Designing a minibinder against an insect cyclin-B3

The target is G2/mitotic-specific cyclin-B3 from Neoptera, possibly a single domain of it: MEINLLKVCDFDLGIPLSYRFLRRYARCAKVTMPVLTLARYILEYSLMDYATVSILDSKLAAASLYLALQMKKIGGWNETLQFYSGYRLEHIMSTVHLLNNGLHRKPREQLSTVRNKYSHKIFFEVAKTPLITNELLKP

The starting design is an 88-residue minibinder with three helices: SPEDEAERRRKRRDLIKFLKRLAFVLKNPLDFLIFKGIISEPEMKAKLSEFIRKARANLAALGNKSPEALADAMLEVYDEIIEEVKNQ

This is the structural model for those sequences.
């Protein structure tokens, strides 16, 4: 029975539901690959934080994408994203702040591997993107 | 009591969800290391099996330790596995 958790964790689809939501939002809103990649980094980073386990996967994905758009200085939560995600910006902002606080905390050793991966040029070096303060993340 | 049992079930469900996330996140950097030729697929599968074995032991300790403490312990296992690969 040692492999039962592995089967649950590594079945055919394999991808956390939040990643599927994120891909859908990015496709529908025609988000560029560098922005999507930054959002994936933020999301992957958040999955290692037990505080996020109770957050709806769709909301976690929406918040990750919004934070990426803000960090890249590209824009806000437009009507297209609101339509396809089902979230108004005000509904995801507390999650956005939680994710941003996580990025500002002193790096744990466990997170260095994720950061190193997303610092490679094939991932557009998104882990090197300058952080943004919560005060600048206006709804 | 029914409330205590429901809370225990919720804690277990949340911890399992977190451990699934951590296994996926662990597989991601290991797949990247395979792509770079640093480890082989059999080595990656062995490391994932080690993680799962420890995760099952960790779940069995639920009730004696909080879900947060058990999550932290599994984060340490994650880091140990990655450091082993980087140092081989």

The site centers on the target's Leu47, Met48 and Tyr50, with Glu44, Val53 and Asp57 nearby. The binder's first helix lies across this patch and reaches the target's loop at His120, Ile122 and Phe123. Its third helix runs from the target's Tyr50 to Gln110 and Thr113, while the second makes little contact.

All the structures and binding changes here are a computational model's predictions, not observations. Each candidate adds substitutions to the running best and is compared with it.

Candidate 1 makes Arg21→Ile and Lys36→Arg, and it scores below the starting design. The binder's Arg21 lies against the target's Leu47, hydrogen-bonds to Thr52 and forms a salt bridge with Asp57. Isoleucine keeps only the Leu47 contact. Position 36 has no steady partner either way, so the lost polar contacts are the likelier cause.

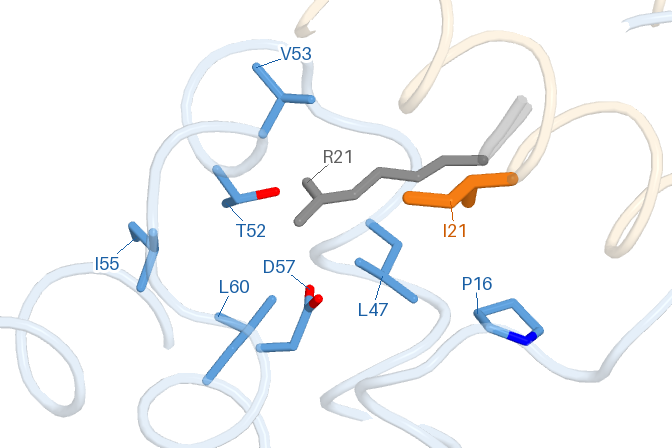
Arg21→Ile near the target's Leu47, Thr52 and Asp57, with the old side chain gray, the new one orange and target residues blue. Dashes in these pictures mark polar contacts in a single prediction; some don't hold up in repeat predictions, and the text doesn't count them.

Candidate 2 has one substitution, Asn28→Ser, and computed binding goes up. Asparagine hydrogen-bonds to the target's Glu44, whereas serine bonds to both Glu44 and Lys117. A small hydroxyl, able to donate and accept, seems well suited to these charged neighbors. The binder's Phe32 also gains contact with the target's Lys117, and Phe35 with its Ile122. This becomes the running best.

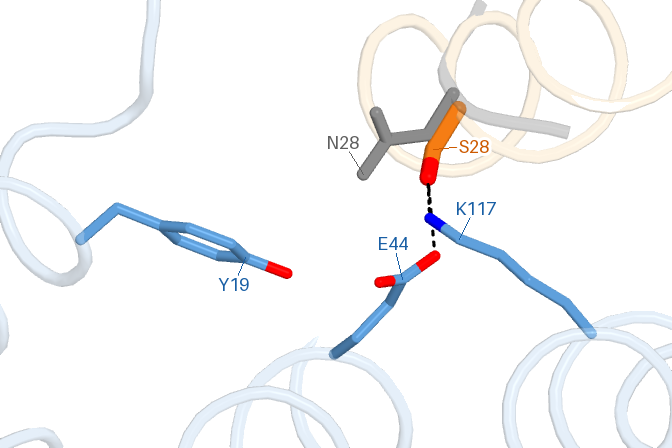
Asn28→Ser with the target's Tyr19, Glu44 and Lys117.

Candidate 3 combines Phe18→Lys, Ser28→Ala and Leu75→Phe, and scores far below the running best. The model cannot place this binder with confidence, so there are no new contacts to read. In principle, lysine brings a charge to the target's Met48 and Tyr50, alanine removes a hydrogen-bonding hydroxyl, and phenylalanine adds bulk beside Met48. Any of these could contribute.

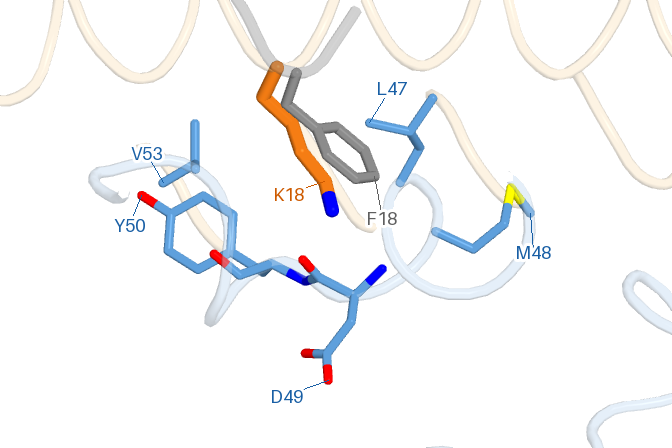
Phe18→Lys with the target's Met48, Asp49 and Tyr50.

With Arg56→Lys, candidate 4 scores level with the running best. This second-helix residue only grazes the target, at Cys9 before and at Leu5 and Val8 after. Exchanging positive side chains at such an edge apparently matters little, and the substitution is dropped.

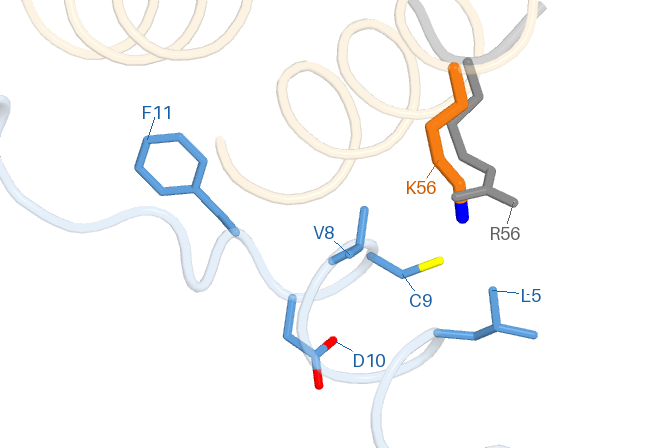
Arg56→Lys with the target's Leu5, Val8 and Cys9.

Candidate 5 carries Phe32→Ile, Ile52→Pro and Glu76→Asp, and is inferior by the score. The Phe32 ring touches the target's Lys117, His120, Ile122 and Phe123, but isoleucine reaches only Lys117. Proline, which tends to disrupt helices, loses the contact with the target's Cys9, while position 76 stays peripheral. The binder's Ser28 also loses its bond to the target's Glu44. Both the missing ring and the proline are plausible causes.

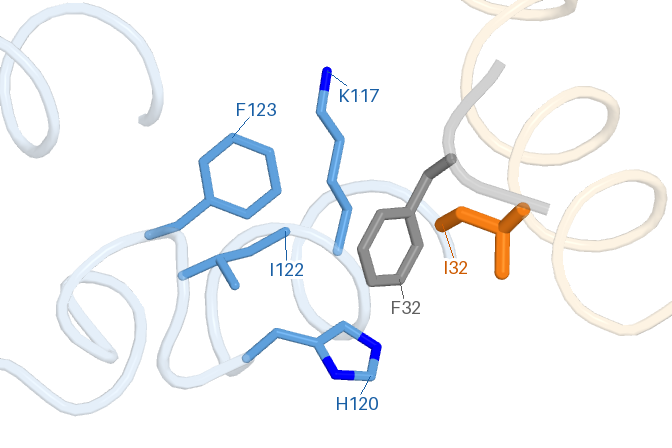
Phe32→Ile with the target's Lys117, His120, Ile122 and Phe123.

Candidate 6 brings Leu19→Phe, Arg53→Val and Glu76→Tyr, and computed binding holds steady. None of these binder positions has more than a glancing contact before or after, which probably explains why such different chemistry is tolerated. The running best stays.

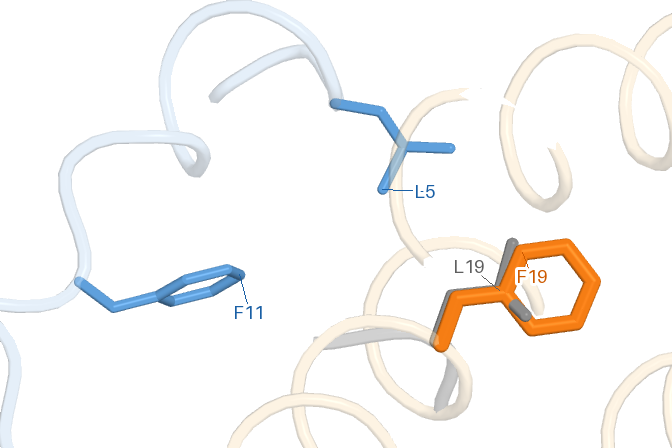
Leu19→Phe with the target's Leu5 and Phe11.

In candidate 7, Phe18→Val and Leu75→Ile send computed binding down sharply. Both original side chains press on the target's Met48, and neither replacement does. Valine keeps only the target's Tyr50 and isoleucine only Gln110, while the binder's Phe24 and Val25 lose contacts too. Being hydrophobic is apparently not enough: side chains that branch close to the backbone may lack the reach to cover Met48.

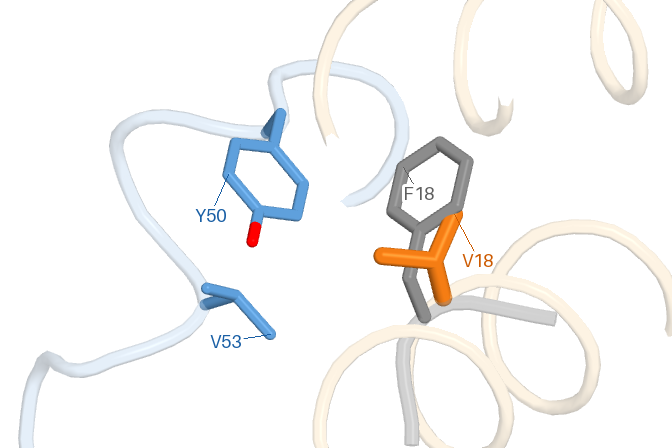
Phe18→Val with the target's Tyr50 and Val53, the old binder overlaid on the new pose.

Candidate 8 pairs Phe24→Trp with Tyr78→Phe and is superior by the score. Tryptophan keeps the target's Pro16 and Tyr19, gives up Ile15, and adds Arg40, Glu44 and Leu47. Position 78 rests on the target's Met48 and Gln110 with or without its hydroxyl. The broader ring at 24 is the likelier source of the gain, though neither substitution is tested alone. Both enter the running best.

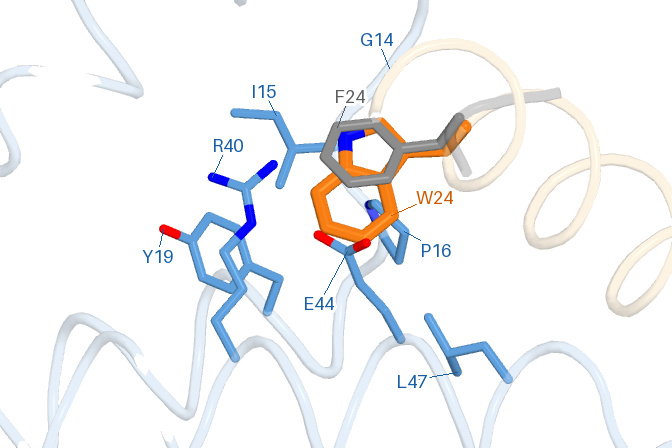
Phe24→Trp with the target's Pro16, Tyr19, Arg40, Glu44 and Leu47.

Candidate 9, with Phe35→Ile and Asp79→Asn, scores below the running best. Isoleucine loses the ring's contact with the target's Ile122. Aspartate lies against the target's Glu109 and hydrogen-bonds to the Gln110 backbone, whereas asparagine only brushes Gln110 and Thr113. The binder also shifts, so the two losses are hard to separate.

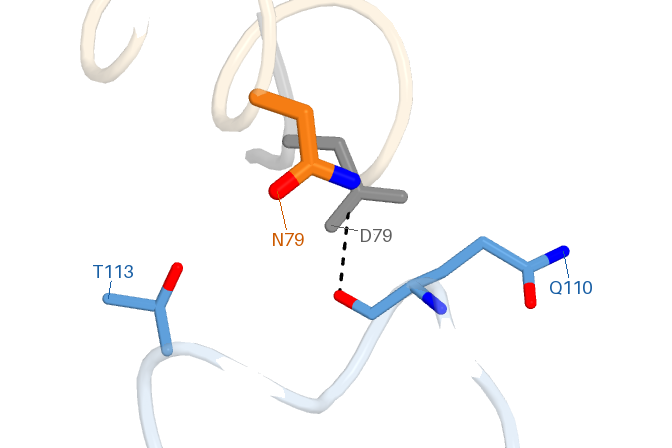
Asp79→Asn with the target's Gln110 and Thr113, the old binder overlaid on the new pose.

Candidate 10 makes Pro67→Ala and Glu83→Arg, leaving computed binding about the same. Alanine touches the target's Tyr50 as proline does. Arginine turns a like-charge pairing with the target's Glu109 into a salt bridge, which looks attractive but brings no clear gain here, perhaps because water screens the charges. Neither substitution is kept.

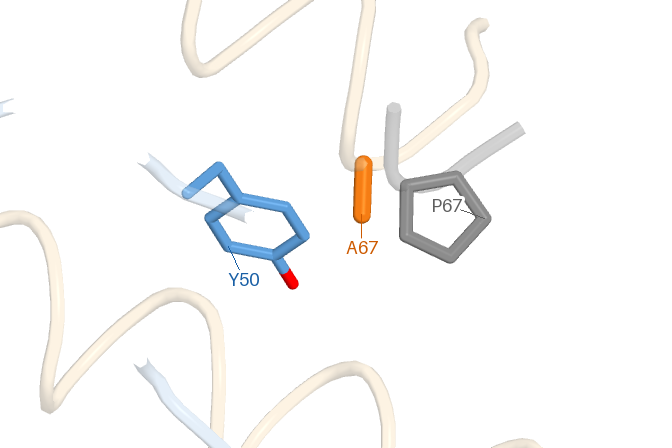
Pro67→Ala with the target's Tyr50.

Candidate 11 introduces Ala71→Arg and Leu75→Glu and is far inferior by the score. Arginine leaves the target's Tyr50 for Met48 and Leu111, and glutamate leaves Met48 and Gln110 to hydrogen-bond with Thr113. The binder shifts, and its Trp24 and Ser28 lose contacts. Two charged groups, one replacing a tiny side chain, probably fit poorly on this largely nonpolar patch.

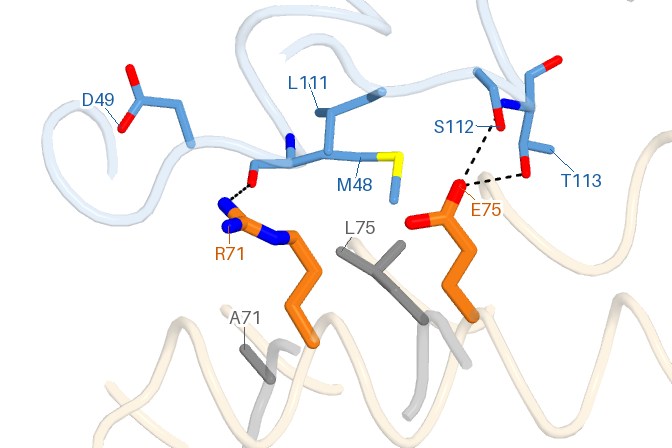
Leu75→Glu and Ala71→Arg with the target's Met48, Leu111 and Thr113, the old binder overlaid on the new pose.

Candidate 12 combines Lys20→Gly, Ala61→Glu and Leu75→Gln, and scores on a par with the running best. Positions 20 and 61 make little or no contact. Glutamine trades the target's Met48 and Gln110 for Arg108, and in the shifted pose the binder's Asp79 forms a salt bridge with that arginine. New contacts may offset the lost ones, so Leu75 is not indispensable. The running best is unchanged.

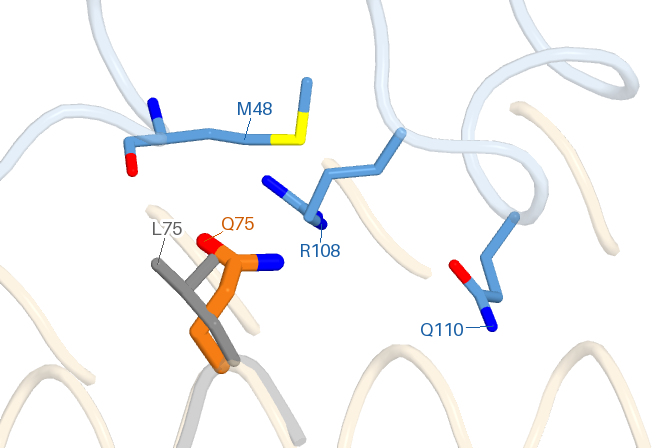
Leu75→Gln with the target's Met48, Arg108 and Gln110.

With Phe32→Lys and Lys86→His in candidate 13, computed binding goes down. The ring sits against the target's Lys117, His120 and Phe123, but lysine merely skims His120, and several contacts along the binder's first helix disappear. Position 86 has no steady partner. Together with candidate 5, this suggests that the loop favors a broad aromatic face at position 32.

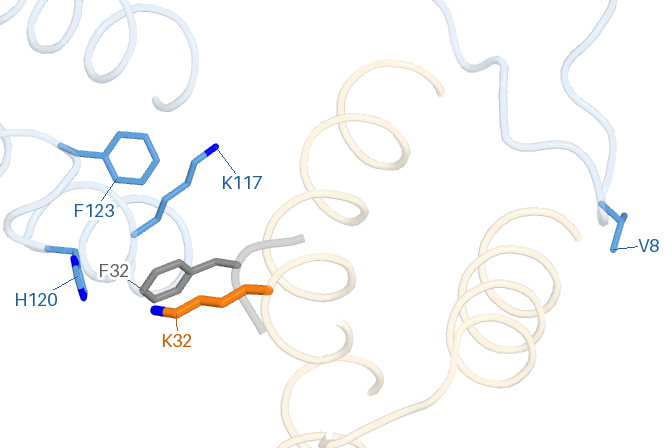
Phe32→Lys with the target's Lys117, His120 and Phe123.

Candidate 14 carries Asp14→Glu, Arg21→Glu and Ser28→Leu, and it scores below the running best. Position 14 keeps its contact with the target's Val53. Glutamate at 21 loses the bonds to the target's Thr52 and sets a negative charge beside Asp57. Leucine touches the target's Glu44 but cannot replace serine's hydrogen bonds. The pose shifts, and either mismatch could be responsible.

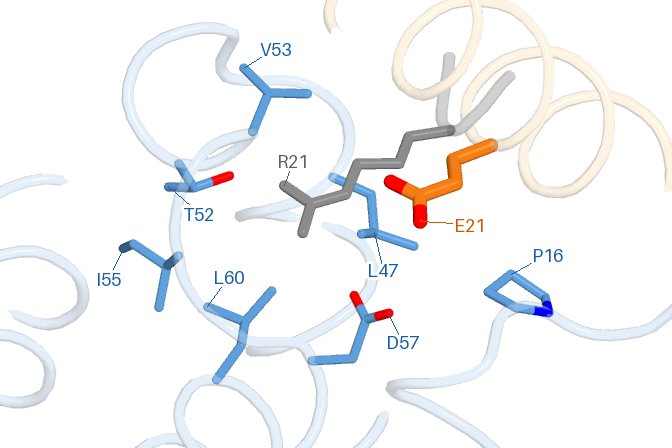
Arg21→Glu with the target's Pro16, Leu47, Thr52 and Asp57.

Candidate 15 makes Arg21→His, Pro29→Thr and Glu83→Arg, and computed binding goes up. Histidine gives up the bonds to the target's Thr52 and Asp57 and rests on Pro16 and Leu47, so the salt bridge is not essential after all. Its ring may fit here in a way isoleucine and glutamate do not. Threonine only brushes the target, though it may regularize the helix, and the binder's Ser28 switches its hydrogen bonding to the target's Arg40. Arg83 pairs with the target's Glu109, as it does without clear benefit in candidate 10. No single substitution can take the credit, and all three join the running best.

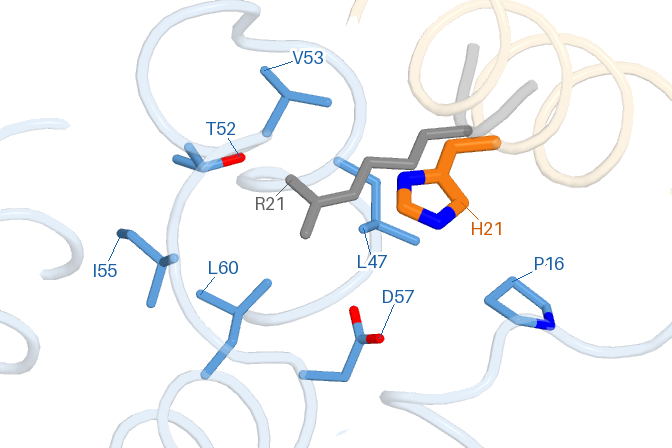
Arg21→His with the target's Pro16, Leu47, Thr52 and Asp57.

Candidate 16, with Leu22→Gln, Arg56→Ser and Leu59→Met, is equivalent by the score. Glutamine keeps leucine's contact with the target's Met48 and adds a hydrogen bond to the Leu47 backbone, which may pay for its polarity. The other two positions are nearly or wholly out of contact. None is carried forward.

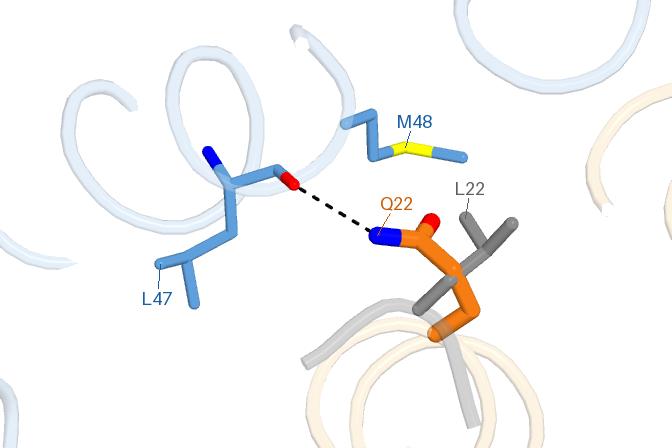
Leu22→Gln with the target's Leu47 and Met48.

Candidate 17 brings Lys11→Arg, Asp14→Glu and Asp79→Ser, and computed binding barely moves. The first two preserve their contacts with the target's Tyr50 and Val53. Serine removes a negative charge near the target's Glu109 and still hydrogen-bonds to Gln110, so position 79 apparently need not be acidic. The running best stands.

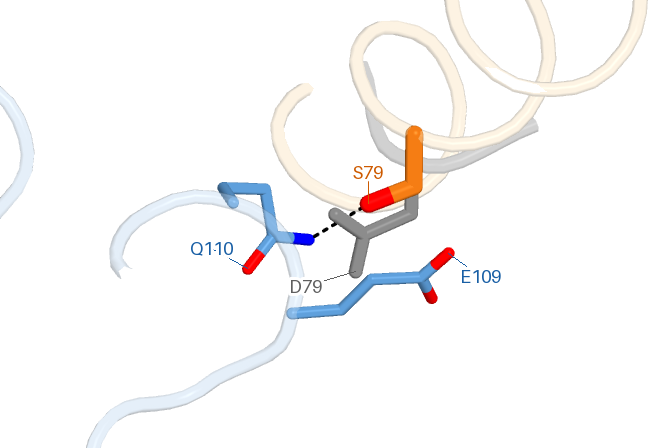
Asp79→Ser with the target's Glu109 and Gln110.

The overall best is candidate 15, which carries Arg21→His, Phe24→Trp, Asn28→Ser, Pro29→Thr, Tyr78→Phe and Glu83→Arg. It scores far above the starting design, with a confidently predicted interface.

Its sequence is: SPEDEAERRRKRRDLIKFLKHLAWVLKSTLDFLIFKGIISEPEMKAKLSEFIRKARANLAALGNKSPEALADAMLEVFDEIIREVKNQ

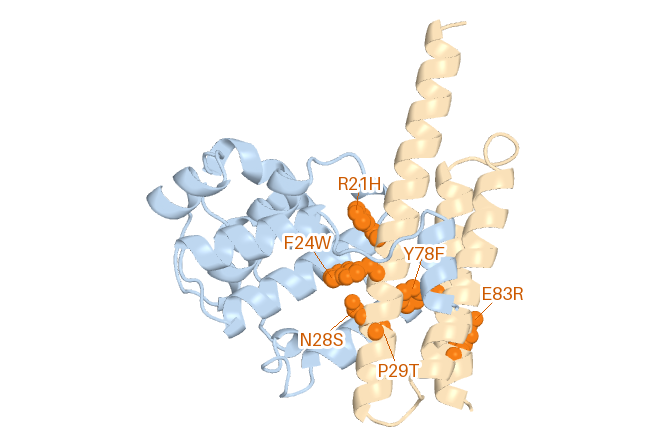
The final complex, with the target pale blue, the binder pale orange and side chains that differ from the start as orange spheres.

For this target, the predictions favor a well-covered Met48, surrounded by the binder's Phe18, Leu22, Val25, Leu75 and Phe78. Glutamine is tolerated at 22, and at 75 with a shifted pose. They also favor large rings on either side: Trp24 against the target's Pro16, Tyr19 and Leu47, and Phe32 and Phe35 against the loop around its Ile122.

Among the binder's polar positions, the predictions favor a small hydroxyl at 28, histidine or arginine at 21, and a side chain at 79 that bonds to the target's Gln110. Arginine at 83 complements the target's Glu109 but has no demonstrated benefit of its own. The features to avoid, all inferred from combined substitutions, are shrinking or charging the rings at 18 and 32, shrinking the ring at 35, charging 71 and 75 together, placing proline at 52, and putting an acid at 21 beside the target's Asp57.